# Editing a helical minibinder against a DsrE family protein

The target was a DsrE family protein from Nitrospirota, possibly a single domain of it.

Target sequence: MKKVLVLIQDGPFNTIRSSEGFRMTMGLSLADNEVSLLLMGDGVFNLLPLRAETIGQPSIQTYLEYFPKVRVQLYAEAGALADRGVQSLSEGVKRISHQEAFQLVSAAEVVIPFR

Starting binder, 94 residues: SEEELVEEFGRALLEIARNSKSLEEVADNANKALKKALKRIRPKNSKAYKALYKIIYALAQAISKAAEEGEFDSEELYEDFEESVEEILDELSS

Predicted complex (target, then binder):
Amino acid sequence: MKKVLVLIQDGPFNTIRSSEGFRMTMGLSLADNEVSLLLMGDGVFNLLPLRAETIGQPSIQTYLEYFPKVRVQLYAEAGALADRGVQSLSEGVKRISHQEAFQLVSAAEVVIPFR
Amino acid sequence: SEEELVEEFGRALLEIARNSKSLEEVADNANKALKKALKRIRPKNSKAYKALYKIIYALAQAISKAAEEGEFDSEELYEDFEESVEEILDELSS
């Protein structure tokens, strides 16, 4: 595998699709790929400090703890954050513009959307 | 107050659960309601913010259960979600 961008556009209300995106990102990075994760649209709601552990899924905090160890960069698109009032970001989340998000998509060899 | 806004949000999600025609429609309408709520509720009262997050999680859990069952039933979704909302709102008021 090469340069991979995982794209999450669904929040916590869209079944388990966002949870699978986080799992895919981890698995791809552990398989020696260069992986970035981009949250767009409703996907930025996954940054809210929810108690995901109560449904048997790892929390976002668990992934945030491991992503630096496996060299995954987590991005959140600024317009989506502002539109949804998600302003406070955990350490390890990089806020990027719409144009920067487009550049990430364009630069990736593989884009895997979870929407 | 922040507490009144959280209650308004919880009630809106209950109506969405009851009146939507599919899980996709529930999710779409819930995302719109959440967007509105997060713009109006400021982090002045961590109790209110925690209640907000609990309500979000309770609906996500109910949707996940309904998705696993493979058939959408708005009354069942509403019932699964309602008890959680009432408990959270009661705790918020105490």

The site was built largely from target loops. One carried P12 and F13, another ran from L48 to I55, and beside them lay the helical residues D42, F45, D83 and R84. The binder faced this surface with its second and third helices.

Every structure and effect described here came from computation, and none from experiment. Each mutant was compared with the parent, the best design up to that point, and its edits were kept only if it ranked higher.

## Y57E and L59M

Binder Y57 packed against target R51, A52, T54 and I55 and hydrogen-bonded to their backbone, while binder L59 touched target F13. The modelled interface improved greatly, and this mutant became the parent. E57 kept a backbone hydrogen bond to target R51 and added a salt bridge with it; M59 stayed on F13. The new charge pairing was a plausible cause, although the edits were not separated.

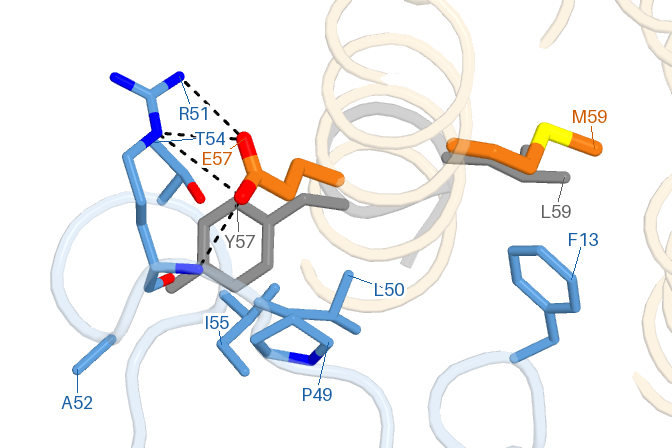
Y57E and L59M near target F13, R51 and I55, with old side chains gray, new ones orange and target residues blue. Here and below, any dashes link polar atoms that lie close in one sampled model; the text follows the consensus of the predictions, so the two can differ.

## L38F and K39R

Binder L38 rested on target F45 and L48, and binder K39 only grazed target A82 to G85. This mutant ranked far lower. R39 hydrogen-bonded to the backbone of target D83, but F38 retained only L48, and binder A60 lost target P12. Poorer nonpolar packing may have outweighed the added bond.

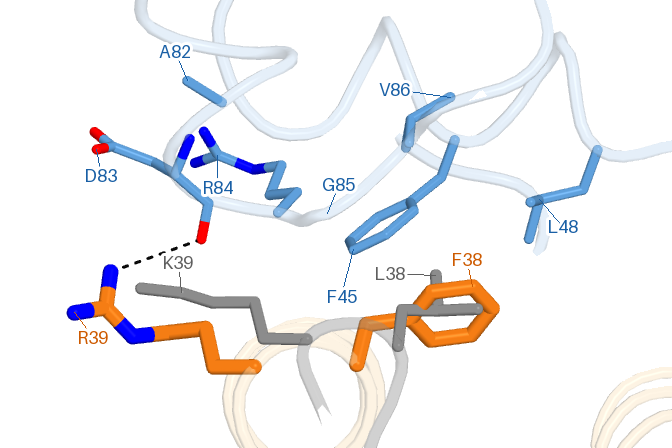
L38F and K39R beside target F45, L48 and D83.

## E57Y and A60R

Binder E57 held target R51 and packed on L50 and I55; binder A60 touched target P12 and I55. The pair was computed to be unfavorable. R60 reached target P12, F13, T15 and L50, bonding to the P12 backbone, but the restored Y57 touched only A52. Binder N31 also lost target D42 and F45. Giving up R51, or placing a charge among nonpolar groups, could have been responsible.

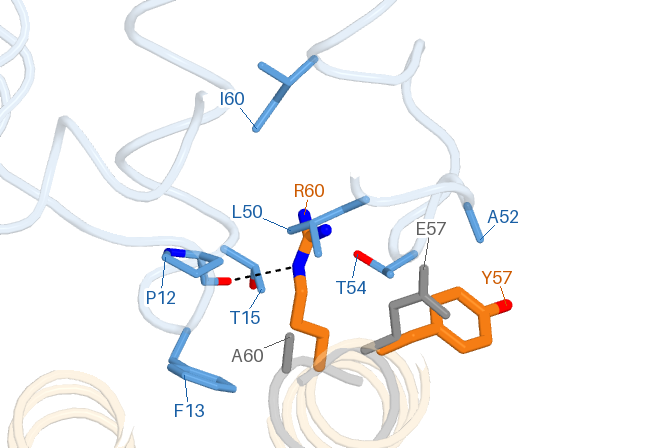
A60R and E57Y with target P12, F13, L50 and A52.

## L34Y and A60K

Binder L34 lay against target F13 and F45, and binder A60 against target P12 and I55. These edits were predicted to be very harmful. No reliable pose emerged, so there were no contacts to explain the result. Both side chains had become larger and more polar, which might have suited their nonpolar surroundings poorly.

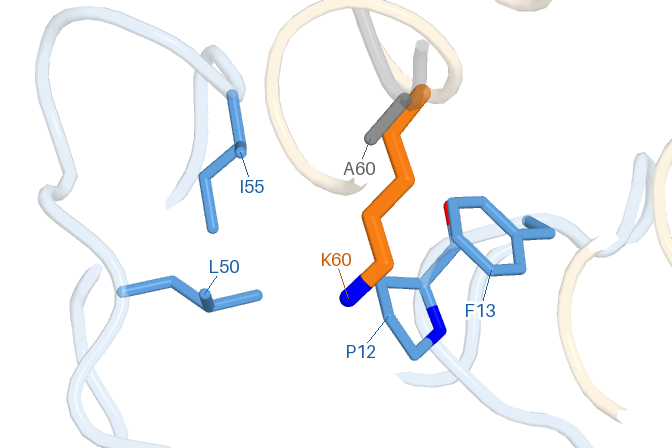
A60K near target P12, F13, L50 and I55, with the mutant laid onto the parent's pose.

## E57Y and Q61L

Binder E57 was paired with target R51, and binder Q61 packed on target T54. The mutant ranked lower. Y57 again touched only target A52, and L61 found no stable partner. Both returns to tyrosine had now cost the R51 contacts and ranked lower, suggesting that glutamate suited this loop better.

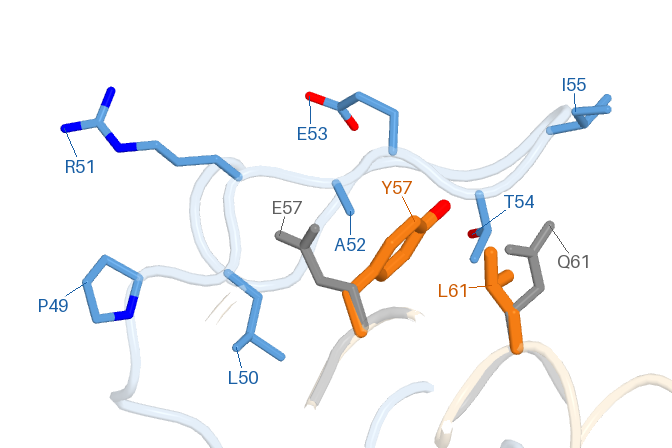
E57Y and Q61L along the target loop from P49 to I55.

## L38Y, M59L and S64G

Binder L38 touched target F45 and L48, binder M59 touched target F13, and binder S64 had no steady partner. Together the edits were predicted to be harmless but no help, and the parent stayed. Y38 extended its packing to target G85 and V86, L59 kept F13, and G64 remained out of contact. Binder N31 lost target D42 and F45, so gains and losses may have cancelled.

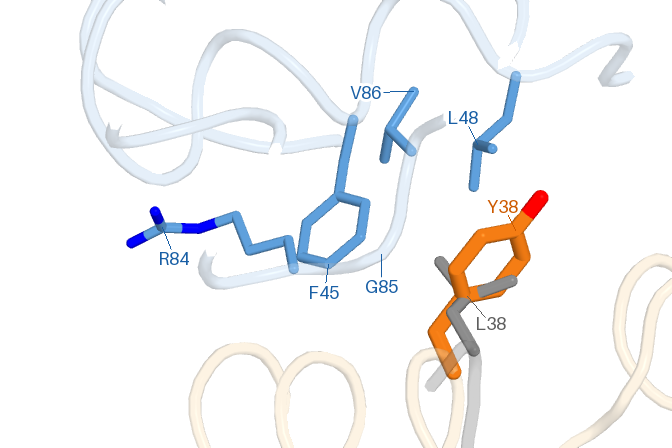
L38Y among target F45, L48, G85 and V86.

## A30M and I63W

Binder A30 and I63 both packed on target F13, from different helices. The modelled interface deteriorated sharply, and the binder could not be placed with confidence. Enlarging two side chains around the same ring may have left it too little room.

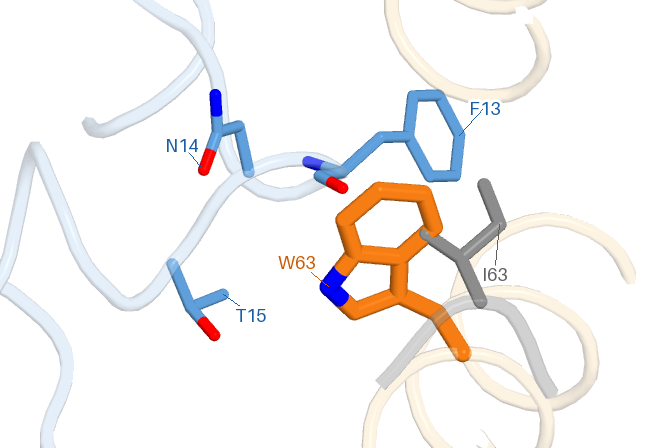
I63W next to target F13, N14 and T15.

## A27E, L38Y and Y53L

Binder A27 touched target F13 and N14, binder L38 touched target F45 and L48, and binder Y53 touched target L48 and P49. This combination was expected to enhance affinity and became the parent. E27 hydrogen-bonded to target N14, Y38 again added G85 and V86, and L53 settled on P49 and L50. A new polar bond and wider packing probably helped, though no single edit could be credited.

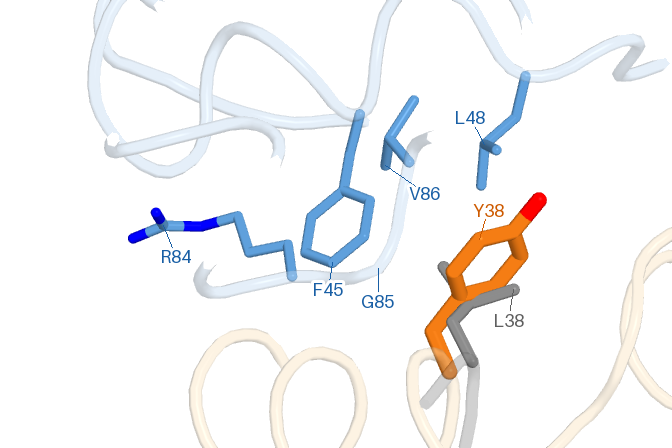
L38Y with target F45, L48, R84, G85 and V86.

## N29S, K32E and K35R

Binder N29 and K32 made no lasting target contact. Binder K35 packed on target F45, D83 and R84, close to the like charge of R84. The ranking was essentially unchanged, and the edits were dropped. S29 and E32 stayed off the target. R35 formed a salt bridge with target D42 but lost D83 and remained near R84, perhaps an even trade.

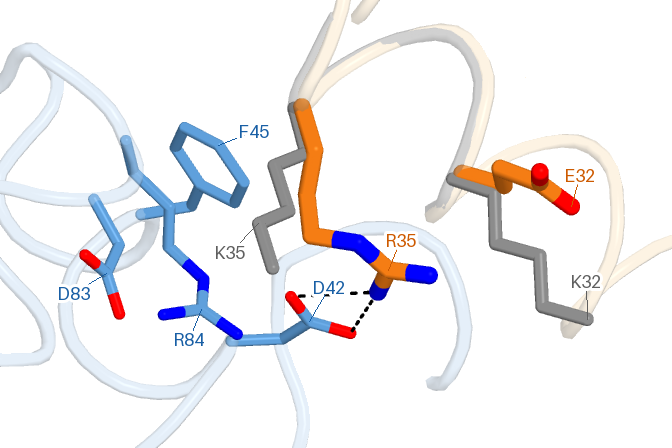
K35R and K32E, shown with target D42, F45, D83 and R84.

## Y38F and K39H

Binder Y38 covered target F45, L48, G85 and V86, while binder K39 brushed target D83 to G85. The edits were predicted to be harmful. F38 kept the same partners and H39 hydrogen-bonded to the backbone of target D83, so the contacts did not explain the decline. Either the tyrosine hydroxyl or the lysine could have mattered.

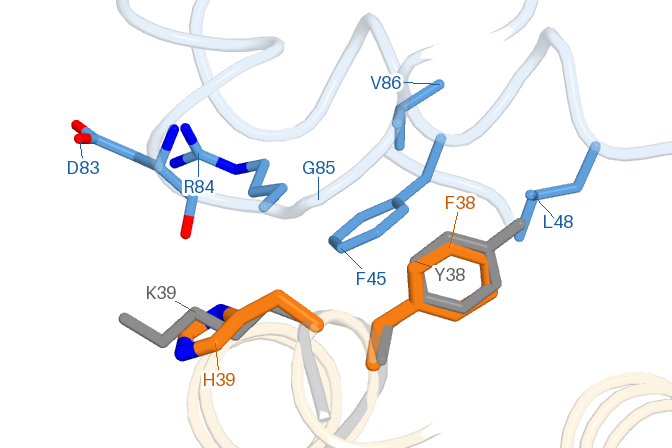
Y38F and K39H facing target F45, L48, D83 and V86.

## L53T and E57K

Binder L53 packed on target P49 and L50. Binder E57 touched target L50, R51, T54 and I55 and bonded to the R51 backbone. A large reduction in affinity was expected for this mutant. T53 and K57 each packed only on target L50, with K57 also bonding to the P49 backbone. Coverage of the loop shrank, and a lysine was probably a poor neighbor for the positive R51.

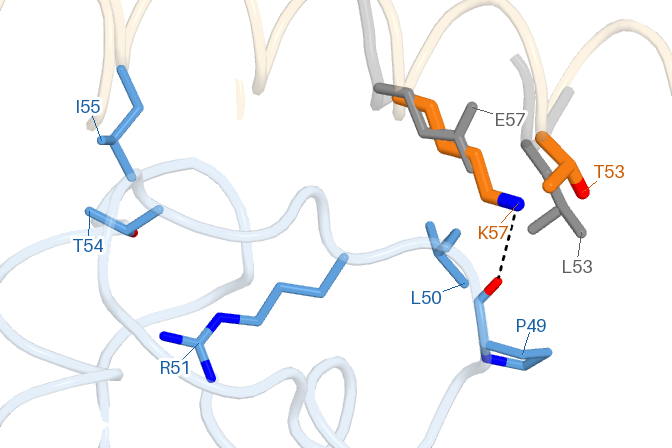
L53T and E57K against target P49, L50 and R51.

## L34F and L53F

Binder L34 contacted target F13 and F45, and binder L53 contacted target P49 and L50. The pair was computed to be strongly unfavorable, with no trustworthy pose. Since position 53 had accommodated tyrosine earlier, crowding at position 34 seemed the likelier problem.

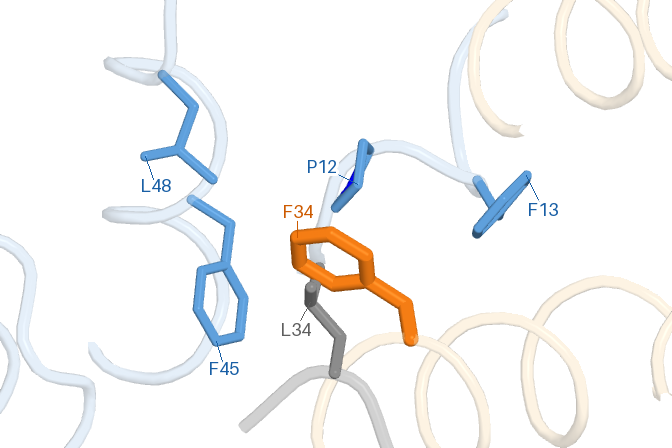
L34F near target P12, F13, F45 and L48.

## N31S and L34K

Binder N31 touched target D42, and binder L34 sat on target F13 and F45. The mutant ranked much lower. K34 kept both rings, formed salt bridges with target D10 and D42, and bonded to the G11 backbone, while S31 made only glancing contact. However, the binder shifted and its E27 lost target N14. The new salt bridges apparently did not repay the cost of bringing a charge into a nonpolar patch and disturbing the pose.

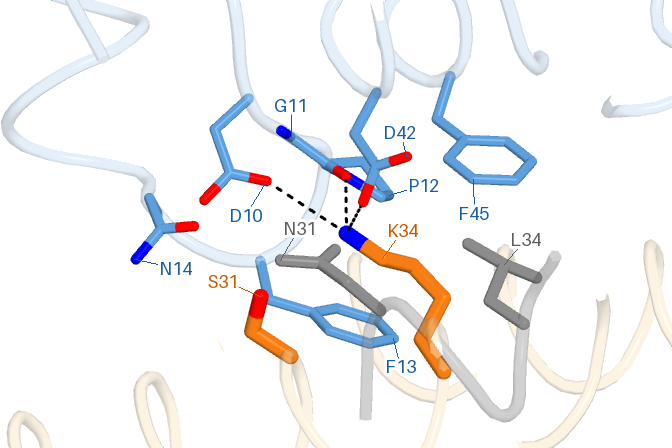
L34K and N31S with target D10, F13, D42 and F45.

## L34I and K35L

Binder L34 packed on target F13 and F45, and binder K35 on target F45, D83 and R84. A severe deterioration of the modelled interface followed, leaving no dependable pose. Isoleucine matches leucine in size but branches nearer the backbone, so shape may have mattered. Removing the lysine beside the acidic target D83 could also have contributed.

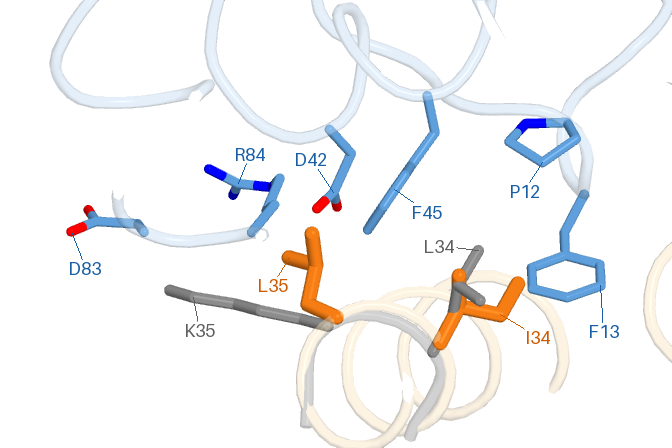
K35L and L34I near target F13, F45, D83 and R84, with the mutant laid onto the parent's pose.

## I56A and A60I

Binder I56 packed on target P12, F13 and L50, whereas binder A60, one turn along the helix, now scarcely reached the target. The exchange was predicted to be helpful, and this mutant became the parent. A56 kept target F13, and I60 packed on P12, F13 and A52. Binder D28 gained a hydrogen bond to target N14, and binder E24 a salt bridge with target R17. Moving the bulk by one turn may have seated both helices better.

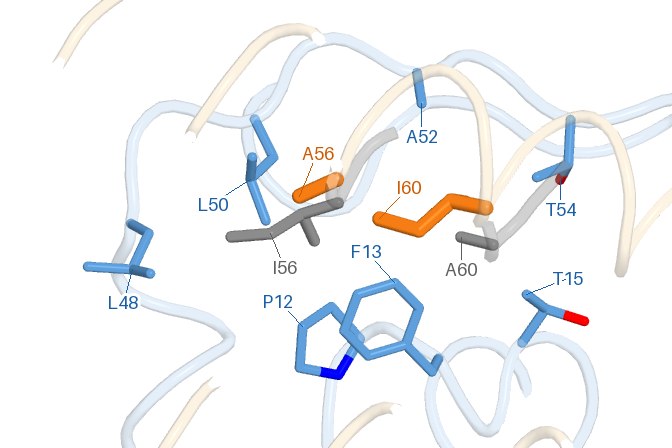
I56A and A60I around target P12, F13, L50 and A52.

## L34I, A56K and I60V

Binder L34, A56 and I60 all touched target F13, with L34 also on F45 and I60 on P12 and A52. These edits were computed to be highly unfavorable. The binder adopted a different pose, in which all three new residues touched target I16, and K56 hydrogen-bonded to S18 and the backbone of P12 and T15. I34 lost F45 and V60 lost F13. Altering so much of the pocket around F13 probably undid the original fit.

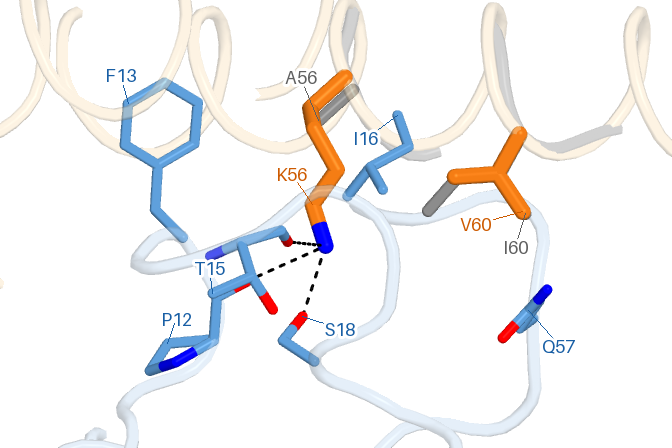
I60V and A56K near target P12, F13, I16 and S18, with the parent laid onto the mutant's pose.

## E24P and R42Y

Binder E24 formed a salt bridge with target R17, and binder R42, in a loop, lightly touched target G85 and Q87. The mutant ranked about level with the parent and was not kept. Neither new residue held a steady target contact, suggesting that these peripheral interactions, including the salt bridge, contributed little.

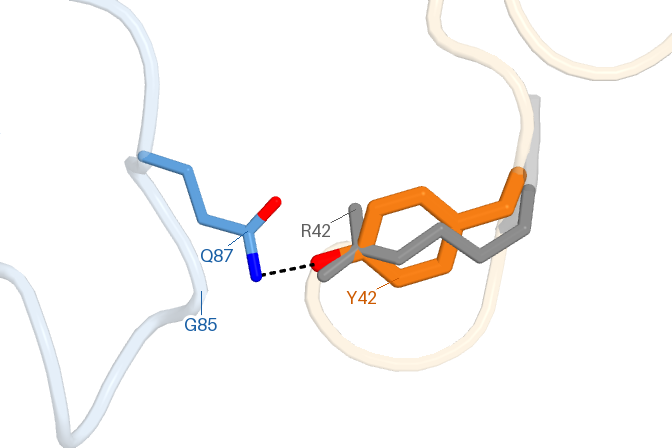
R42Y near target G85 and Q87.

## N31L, Q61D and E68L

Binder N31 packed on target G11, F13 and D42 and hydrogen-bonded to N14. Binder Q61 touched target A52, and binder E68 touched target I55. The edits were expected to reduce affinity. L31 packed on target G11, D42 and F45, D61 made only faint contact, and L68 kept I55. Binder positions 27, 28 and 31 all lost their hydrogen bonds to target N14, and binder D28 came near the like-charged target D10. Losing that polar network was a likely cause.

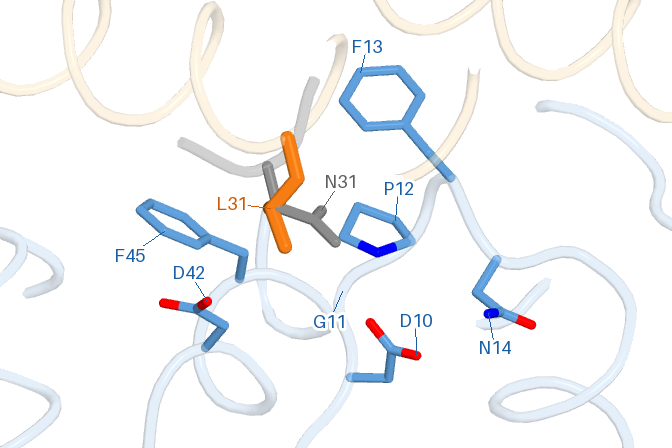
N31L among target G11, F13, N14, D42 and F45.

## The final design and what the target wanted

The best design was the mutant that introduced I56A and A60I, and it also carried A27E, L38Y, Y53L, Y57E and L59M. It ranked far higher than the start, with a confidently predicted interface.

Final binder: SEEELVEEFGRALLEIARNSKSLEEVEDNANKALKKAYKRIRPKNSKAYKALLKIAEAMIQAISKAAEEGEFDSEELYEDFEESVEEILDELSS

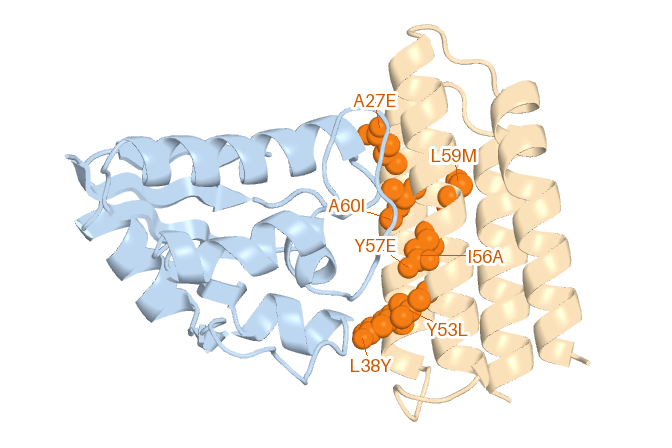
The whole final complex, with the target pale blue, the binder pale orange and side chains that differ from the start as orange spheres.

The predictions favored a nonpolar pocket around target F13, formed by binder A30, L34, A56, M59, I60 and I63. Leucine at binder position 34 bridged target F13 and F45, and every mutant that replaced it ranked far lower, although each carried other edits.

Around that core, the predictions favored binder Y38 on target F45, L48, G85 and V86, binder L53 on target P49 and L50, and binder E57 against target R51. They also favored polar side chains at binder positions 27, 28 and 31, able to hydrogen-bond with target N14.

They argued against aromatic bulk or positive charge in the F13 pocket, against lysine or tyrosine at binder position 57, and against replacing binder Y38 and K39 together. Extra salt bridges were no guarantee of a higher rank, especially when they came with a disturbed fit around F13.